Client: A tyrosine on a strand of my target offers a binder both a ring to lean on and a backbone to pair with. The protein is ArsD, the arsenical resistance operon trans-acting repressor from Desulfocurvibacter africanus.

Its sequence is: MPNVIIDLYIPHASCPCSPARNDPKADRFNTLLLDLKEQRPGLAYRVFALNTHFAMFKTNLQVAAVLRDEGHDALPLIFVEGELRFKGSYPVREELEAVLNERENTGRLGA

My starting nanobody is: QVQLQESGGGLVQPGGSLRLSCAASGTSYNLFSSGWYRQAPGKERELVASIGIFGRLKYAESVEGRFTISRDNVKNTLYLQMNSLKPEDTAMYYCRDELYGSWGQGTQVTVSS

Modelled complex:
């Protein structure tokens, strides 16, 4: 059972029928997520794409407000245990690890 | 929780075709980073084909050109079309949700004359 969940709201999950157009930065982020999960057994991800999970974008009021105020350029939105931590770009490993380490320290101090 | 159910395995002659399906339950979970893995008796589980969140496809060299992975994001279903099957494709085939980290129970594919 996971004990840290990262929720990702992205504009579009790519169509699997056209493999020729890989973006190296996007590939690295997907690889980063999988590498982190391997290193952190309690970590799991939920990914919502605007084109297939529109209801989830409405149900999360913070997501809805950000998109209303800033438009779709605010995506991706990345939440760690319900707190918005990244907006507008995909973080690199160091940035994501810093947030995960912060969560562990905050949890140990009773936050 | 995510539940993965594979189907479509069976016995087939060399040169035949099979289509595997993997259905994930729950609209909050999907197969955006997912794949098919296989394990033959006495061997380690190996990746057969995968699809990443952003569309990167990856195939084991031994199946490239013969197998096609696809995904239906509305039905939350992953597919593997297996053509030109060979005896060495005989294995238990597993679906994996790589983001949540869950595995299906597997479906047997046996290629024998």
């Amino acid at each position: 059972m996971p004990n840290v969940i990262i929720d990702l709201y992205i504009p579009h999950a790519s169509c699997p029928c056209s493999p020729a157009r890989n973006d190296p930065k996007a590939d690295r982020f997907n690889t980063l997520l999988l590498d982190l999960k391997e290193q952190r057994p309690g970590l799991a991800y939920r990914v919502f794409a605007l084109n297939t999970h529109f209801a989830m974008f409405k149900t999360n009021l913070q997501v809805a407000a950000v998109l209303r105020d800033e438009g779709h350029d605010a995506l991706p939105l990345i939440f760690v245990e319900g707190e918005l931590r990244f907006k507008g770009s995909y973080p690199v490993r160091e940035e994501l690890e810093a947030v995960l380490n912060e969560r562990e320290n905050t949890g140990r101090l009773g936050a | 929780q995510v539940q993965l159910q594979e189907s479509g395995g069976g016995l087939v002659q060399p040169g035949g075709s099979l289509r595997l399906s993997c259905a994930a339950s729950g609209t909050s979970y999907n197969l955006f980073s997912s794949g098919w893995y296989r394990q033959a008796p006495g061997k380690e589980r190996e990746l057969v084909a995968s699809i990443g969140i952003f569309g990167r496809l990856k195939y084991a060299e031994s199946v490239e050109g013969r197998f096609t992975i696809s995904r239906d994001n509305v039905k939350n279903t992953l597919y593997l079309q297996m053509n030109s099957l060979k005896p060495e494709d005989t294995a238990m085939y597993y679906c994996r949700d790589e983001l949540y980290g869950s595995w299906g129970q597997g479906t047997q594919v046996t290629v024998s004359s």

Numbering runs sequentially along each chain, with no antibody scheme. How do the two meet?

Consultant: Nothing here is measured in a lab; the structures and the calls on each effect all come from computational prediction. The binder's CDR1 loop lies against target R46, V47 and H53. CDR2 meets the target loop at S14 and the helix carrying A26 and N30, while CDR3 pairs with that tyrosine, target Y45.

Client: Binder T27, in CDR1, has no steady contact with the target. Does T27I improve binding?

Consultant: No, the prediction is a large regression, with no reliable bound arrangement. The contacts don't explain why.

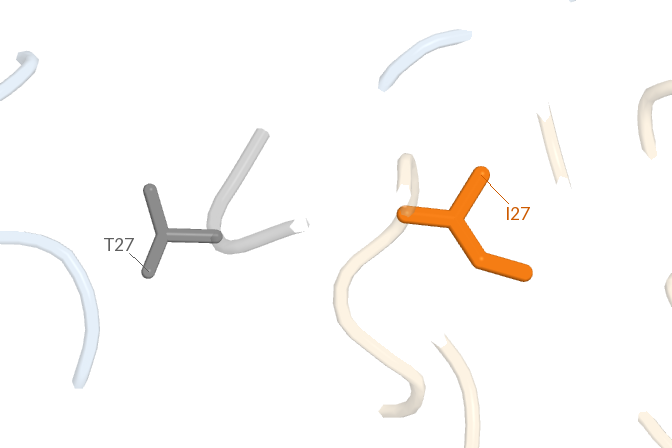
T27I is overlaid on the earlier pose, old side chain gray and new orange, with no target residue (blue in the close-ups) near enough to draw. These views use one predicted model apiece and draw its polar contacts as dashes; the text follows the consensus of the predictions, so the two can differ.

Client: In CDR3, L99 pairs backbones with target Y45 and rests on Y45 and V47. Its neighbour Y100 touches target P2 and A44, and its backbone hydrogen-bonds to K37. How would you categorise L99Y with Y100F?

Consultant: Strongly affinity-reducing, as modelled. No convincing complex forms. Tyrosine may be too bulky for the leucine's place, but the mutations can't be judged separately here.

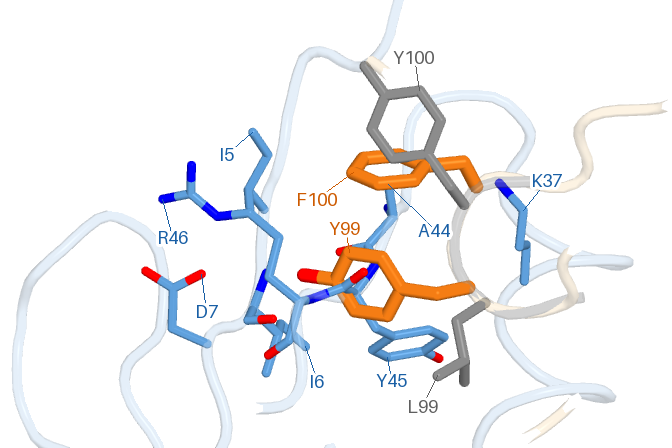
L99Y and Y100F are overlaid on the earlier pose near target K37, A44, Y45 and R46.

Client: F32 in CDR1 sits against target A13, V47, A49 and H53, while G101 in CDR3 grazes target K37. Would F32Y with G101R make the binder better?

Consultant: Probably not; it looks much worse, and its predicted placement is uncertain. Burying a hydroxyl could be costly, as could putting arginine near a lysine.

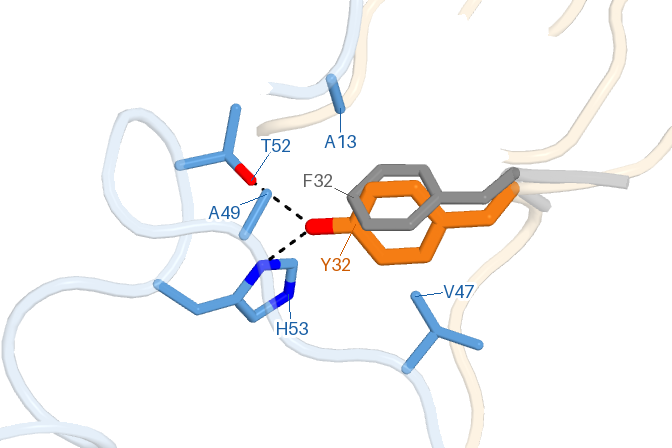
F32Y is shown with target A13, V47, A49 and H53.

Client: F54 in CDR2 lies on target A26, N30 and Y90, with a backbone hydrogen bond to S14. Does F54L make the binder less sticky?

Consultant: Yes, far less sticky in the prediction, which finds no dependable fit. Leucine stays hydrophobic, but its branched shape may not replace a flat ring against this helix.

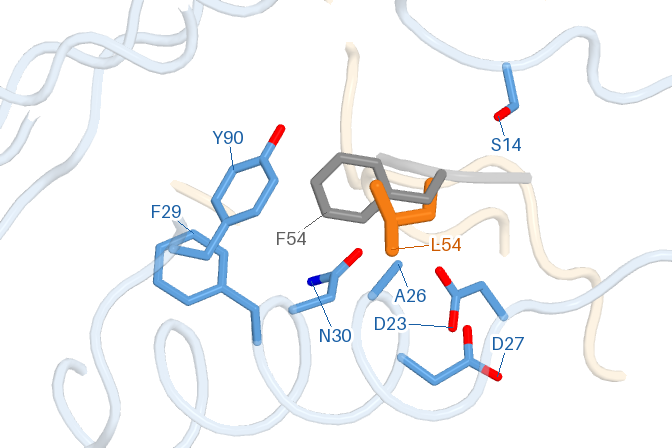
F54L is overlaid on the earlier pose beside target S14, A26, N30 and Y90.

Client: Binder S33, in CDR1, hydrogen-bonds to target N30, and binder L99 sits on target Y45 and V47. Will the target be bound less tightly after S33A with L99F?

Consultant: Yes, binding is expected to be much weaker, with no clear docking position. Alanine removes the bonding hydroxyl and phenylalanine adds bulk by the strand, so either could be responsible.

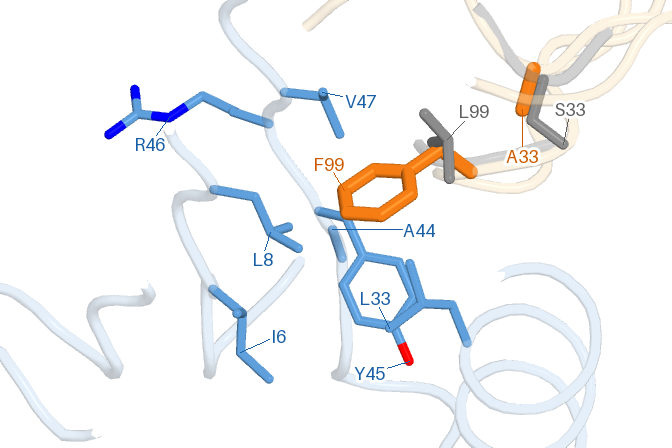
S33A and L99F are overlaid on the earlier pose near target L33, Y45 and V47.

Client: S28 in CDR1 only brushes target R46 and F48, while binder F54 leans on target A26, N30 and Y90. Is S28W with F54G an improvement?

Consultant: Yes, a predicted improvement, and this mutant becomes the baseline. W28 lies against target R46 and F48. The G54 backbone keeps the bond to target S14 and adds bonds to D27 and the backbone of D23. The backbones of binder I53, G55 and R56 also bond to target D27, although binder L99 loses target V47.

Tryptophan's broad ring suits arginine and aromatic neighbours, and glycine probably lets CDR2 wrap around the aspartate. Both look useful, but neither can take the credit alone.

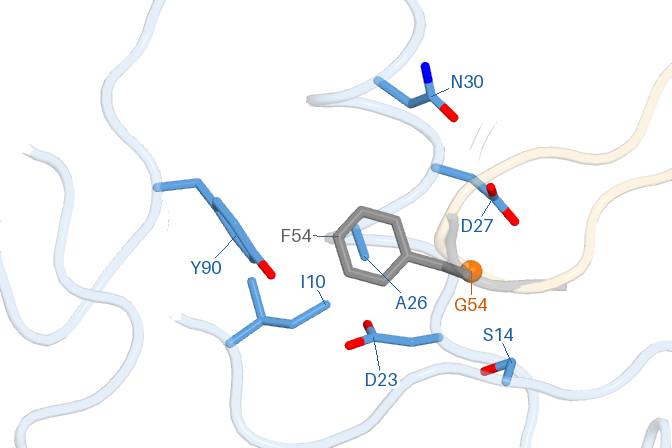
F54G is shown with target S14, D23, A26, D27 and N30.

Client: Binder W28 now covers target R46 and F48, and G52 in CDR2 lightly touches target D27 and N30. Which category fits W28Y with G52L?

Consultant: Affinity-reducing, by a large computed margin. The mutant has no trustworthy pose. The smaller ring may cover less surface, or leucine may crowd CDR2 against the helix.

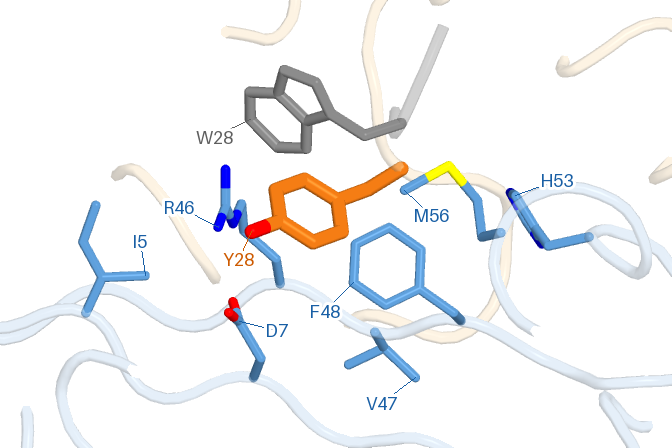
W28Y is overlaid on the earlier pose beside target R46, F48 and H53.

Client: Binder F32 still contacts target A13, V47, A49 and H53. Would F32E help?

Consultant: Probably not; it looks far worse, with no settled complex predicted. A carboxylate would likely have to shed water to enter this mostly nonpolar patch, for little return.

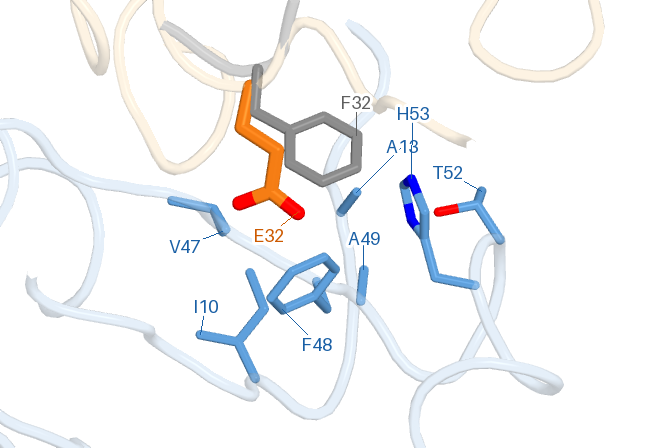
F32E is overlaid on the earlier pose among target A13, V47, A49 and H53.

Client: The binder's own N30, in CDR1, hydrogen-bonds to the backbone of target V47. In CDR2, the G55 backbone bonds to target D27. Is the mutant with N30H and G55L less sticky?

Consultant: Yes, much less, as modelled, and it can't be placed with confidence. Histidine may miss the asparagine's bond, or leucine may distort a turn that suits glycine.

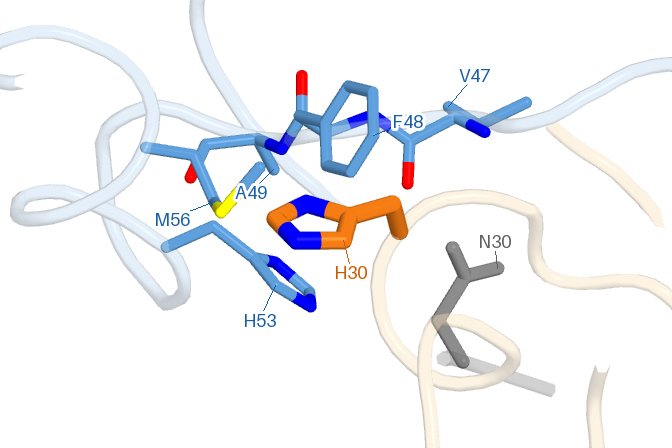
N30H is overlaid on the earlier pose near target V47, F48 and H53.

Client: Binder G54 bonds through its backbone to target S14, D23 and D27. Will the target be held less tightly after G54N?

Consultant: Yes, far less tightly by prediction, with no reliable binding mode. Asparagine often substitutes for glycine in turns, but this one may lack room for it.

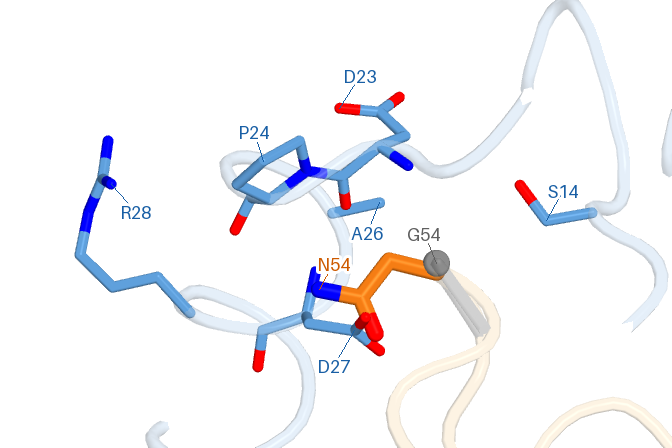
G54N is overlaid on the earlier pose beside target S14, D23 and D27.

Client: I53 in CDR2 rests on target A26 and N30, its backbone bonding to D27 and N30. Binder L99 touches target L33, L34 and Y45 and pairs with the Y45 backbone. Does I53F with L99K improve binding?

Consultant: No, it is a large computed regression that leaves the pose unresolved. A ring may crowd the helix, and lysine brings charge to a hydrophobic spot; their effects aren't separable.

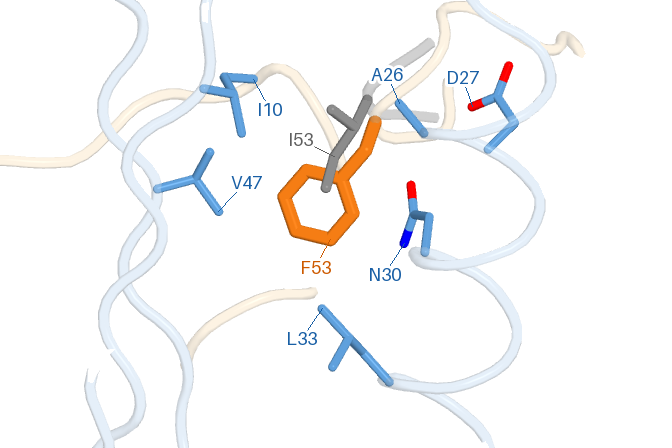
I53F is overlaid on the earlier pose near target A26, D27 and N30.

Client: How would you categorise F32A, which removes the binder's ring from target A13, V47, A49 and H53?

Consultant: Affinity-enhancing in the prediction, so it joins S28W and F54G in the baseline. A32 touches only target V47, but its neighbours gain. Binder Y29 now reaches target A13 and pairs backbones with V47, and the binder's W28 backbone bonds to target H53. Binder N30 loses its bond to target V47, and binder E98 leaves target L34.

Removing the ring probably lets CDR1 settle along the strand, with Y29 taking over part of the space. Unlike glutamate, alanine makes that room without adding charge.

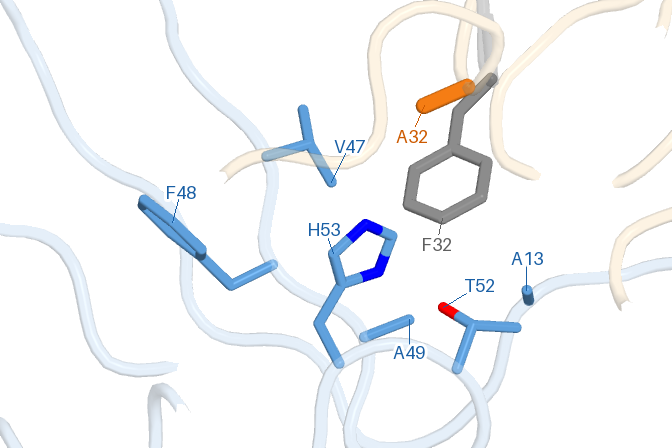
F32A is shown with target A13, V47, A49 and H53.

Client: Binder G54 now bonds to target D23 and D27, and binder L99 remains on target L33, L34 and Y45. Would G54L with L99S be better?

Consultant: Probably not; it looks much worse, and no credible complex is predicted. Leucine could obstruct the CDR2 turn, while serine gives up hydrophobic surface in CDR3.

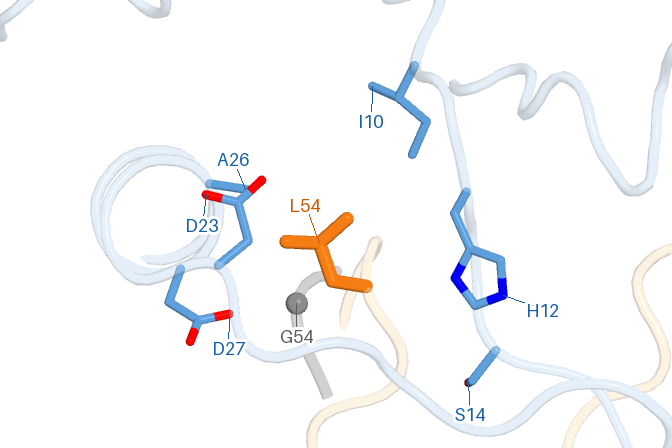
G54L is shown with target S14, D23, A26 and D27.

Client: Starting from those same contacts, does G54E with L99T make the binder less sticky?

Consultant: Yes, it is expected to be far less sticky, with no well-defined pose. Glutamate may be repelled by target D23 and D27, and threonine may be too short and polar to replace leucine.

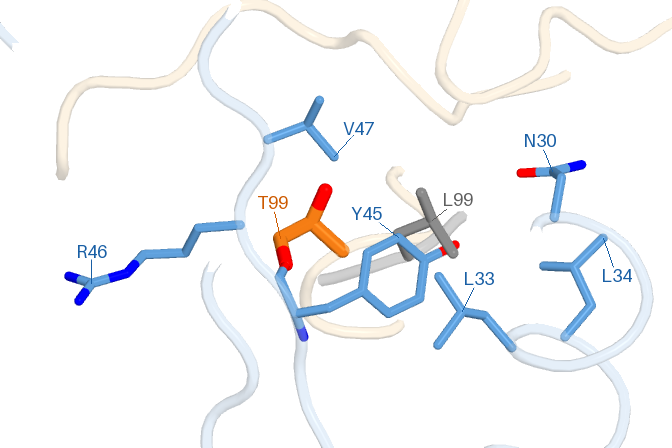
L99T is shown with target L33, L34 and Y45.

Client: Binder L99 bridges the target helix, at L33 and L34, and the strand, at Y45. Will binding be less tight after L99Y alone?

Consultant: Yes, much less tight, as computed. Y99 lies on target Y45 and R46, without the helix contacts or the backbone pairing. Binder Y29 loses its pairing with target V47, and binder Y100 loses target K37 and A44. The ring apparently can't sit where leucine does, and the disturbance seems to spread along the strand.

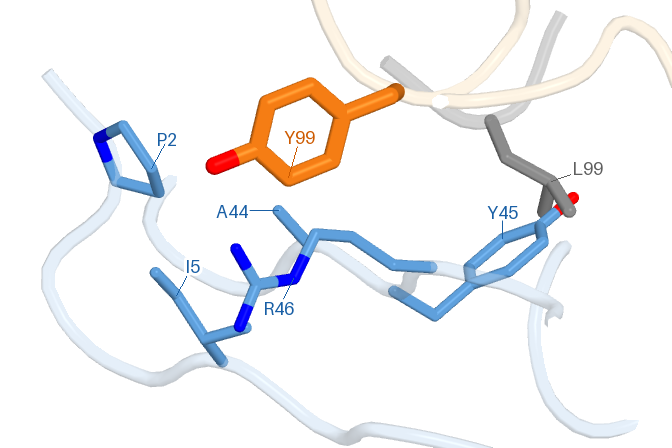
L99Y is shown near target A44, Y45 and R46, with the old binder overlaid on the new pose.

Client: Binder I53 touches target A26 and N30, with backbone bonds to D27 and N30. Binder Y100 lies on target P2, A44 and R46, with backbone bonds to K37 and Y45. Is I53P with Y100W an improvement?

Consultant: No, a large predicted regression, without a dependable docking arrangement. Proline lacks the backbone NH that may be needed to bond to target D27, and tryptophan may fit poorly by the strand.

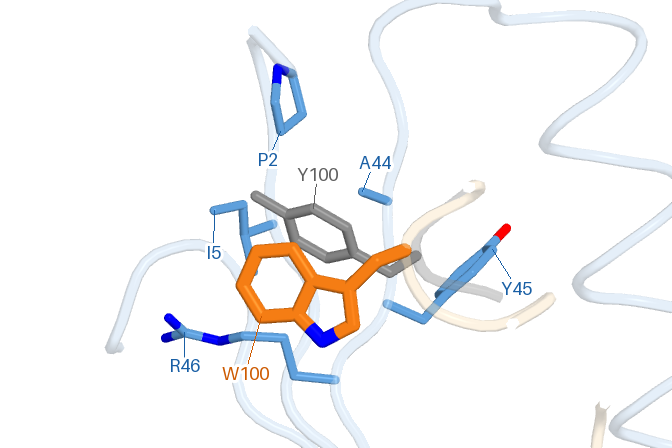
Y100W is overlaid on the earlier pose beside target P2, A44, Y45 and R46.

Client: Binder L99 and Y100 both pair with the backbone of target Y45, their side chains reaching toward target L33 and A44 respectively. Where does L99W with Y100L fall?

Consultant: It is modelled as strongly affinity-reducing. W99 contacts target L8, N30, L33, Y45 and V47, but L100 only skims Y45, and neither keeps the pairing. Binder N30 gains target H53, while binder W28 loses its bond there and binder Y29 loses target A13 and its V47 pairing. Wider side-chain contact seems not to make up for the lost backbone bonds.

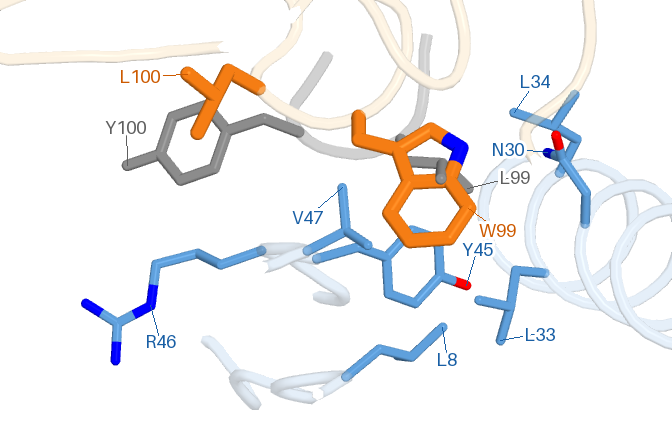
L99W and Y100L are shown with target L8, N30, L33, Y45 and V47.

Client: L99I swaps the binder's leucine on target L33, L34 and Y45 for its isomer. Would that make a better binder?

Consultant: Probably not; the prediction is far worse. I99 touches only target Y45 and no longer pairs with its backbone. Binder W28 trades target R46 for M56, binder Y29 unpairs from target V47, and binder I53 leaves target A26. Since size and hydrophobicity hardly change, branching next to the backbone is the likely problem.

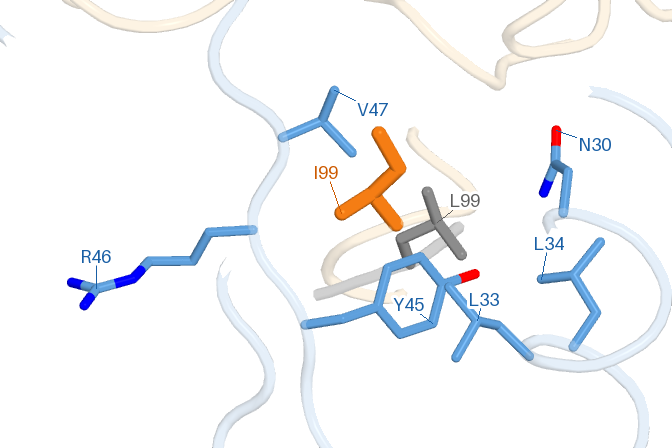
L99I is shown with target L33, L34 and Y45.

Client: Binder W28 lies on target R46 and F48. Binder Y29 touches target A13, V47 and H53 and pairs with V47, and both residues' backbones bond to H53. Does W28M with Y29I make the binder less sticky?

Consultant: Yes, much less sticky by prediction. M28 touches target F48 and M56, I29 merely grazes target R46 and H53, and binder N30 picks up H53. The backbone bonds from both positions are gone. One or both rings probably help hold CDR1 against the strand.

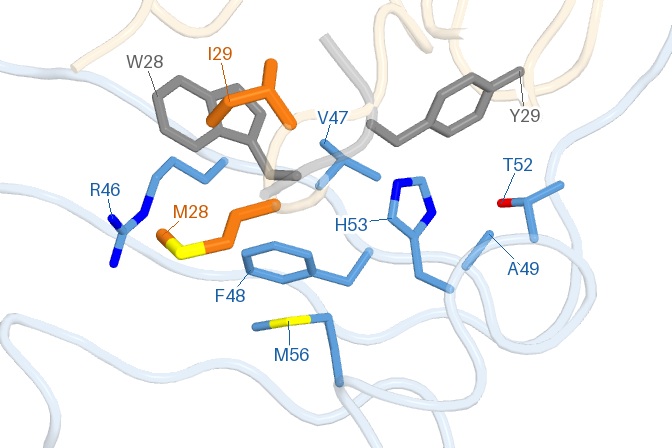
W28M and Y29I are shown with target R46, V47, F48, H53 and M56.

Client: Which design is best overall?

Consultant: The one carrying S28W, F32A and F54G. It is predicted to bind far better than the starting nanobody, and its interface is modelled with confidence.

Its sequence is: QVQLQESGGGLVQPGGSLRLSCAASGTWYNLASSGWYRQAPGKERELVASIGIGGRLKYAESVEGRFTISRDNVKNTLYLQMNSLKPEDTAMYYCRDELYGSWGQGTQVTVSS

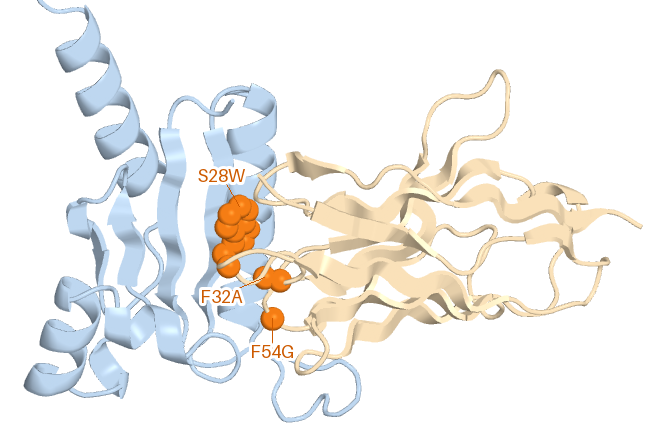
The whole final complex has the target in pale blue, the binder in pale orange and the side chains that differ from the start as orange spheres.

Client: What does this target want from a binder?

Consultant: The predictions favor side chains that let the binder's backbone reach the target. In CDR1, that means tryptophan at 28 against target R46 and F48, tyrosine at 29 pairing with target V47, and a small nonpolar residue at 32. Binder S33 supplies a hydrogen bond to target N30.

In CDR2, they favor isoleucine at 53 against the helix and glycines at 54 and 55, so that the backbone from 53 to 56 can surround target D27. Binder I51 and L57 rest on target P16, while framework R71 and N73 bond to the backbones of target S14 and A13, though no mutant tests those positions.

In CDR3, they favor leucine at 99, bridging target L33, L34 and Y45, and tyrosine at 100, with both backbones paired to Y45.

They argue against a negative charge at binder position 32, against adding a side chain back at 54, and against replacing L99, even with isoleucine. The preferences at 28, 29, 33, 53, 55 and 100 are less certain because they rest on paired mutations. They also favor keeping binder T27, since a residue with no steady target contact can still matter.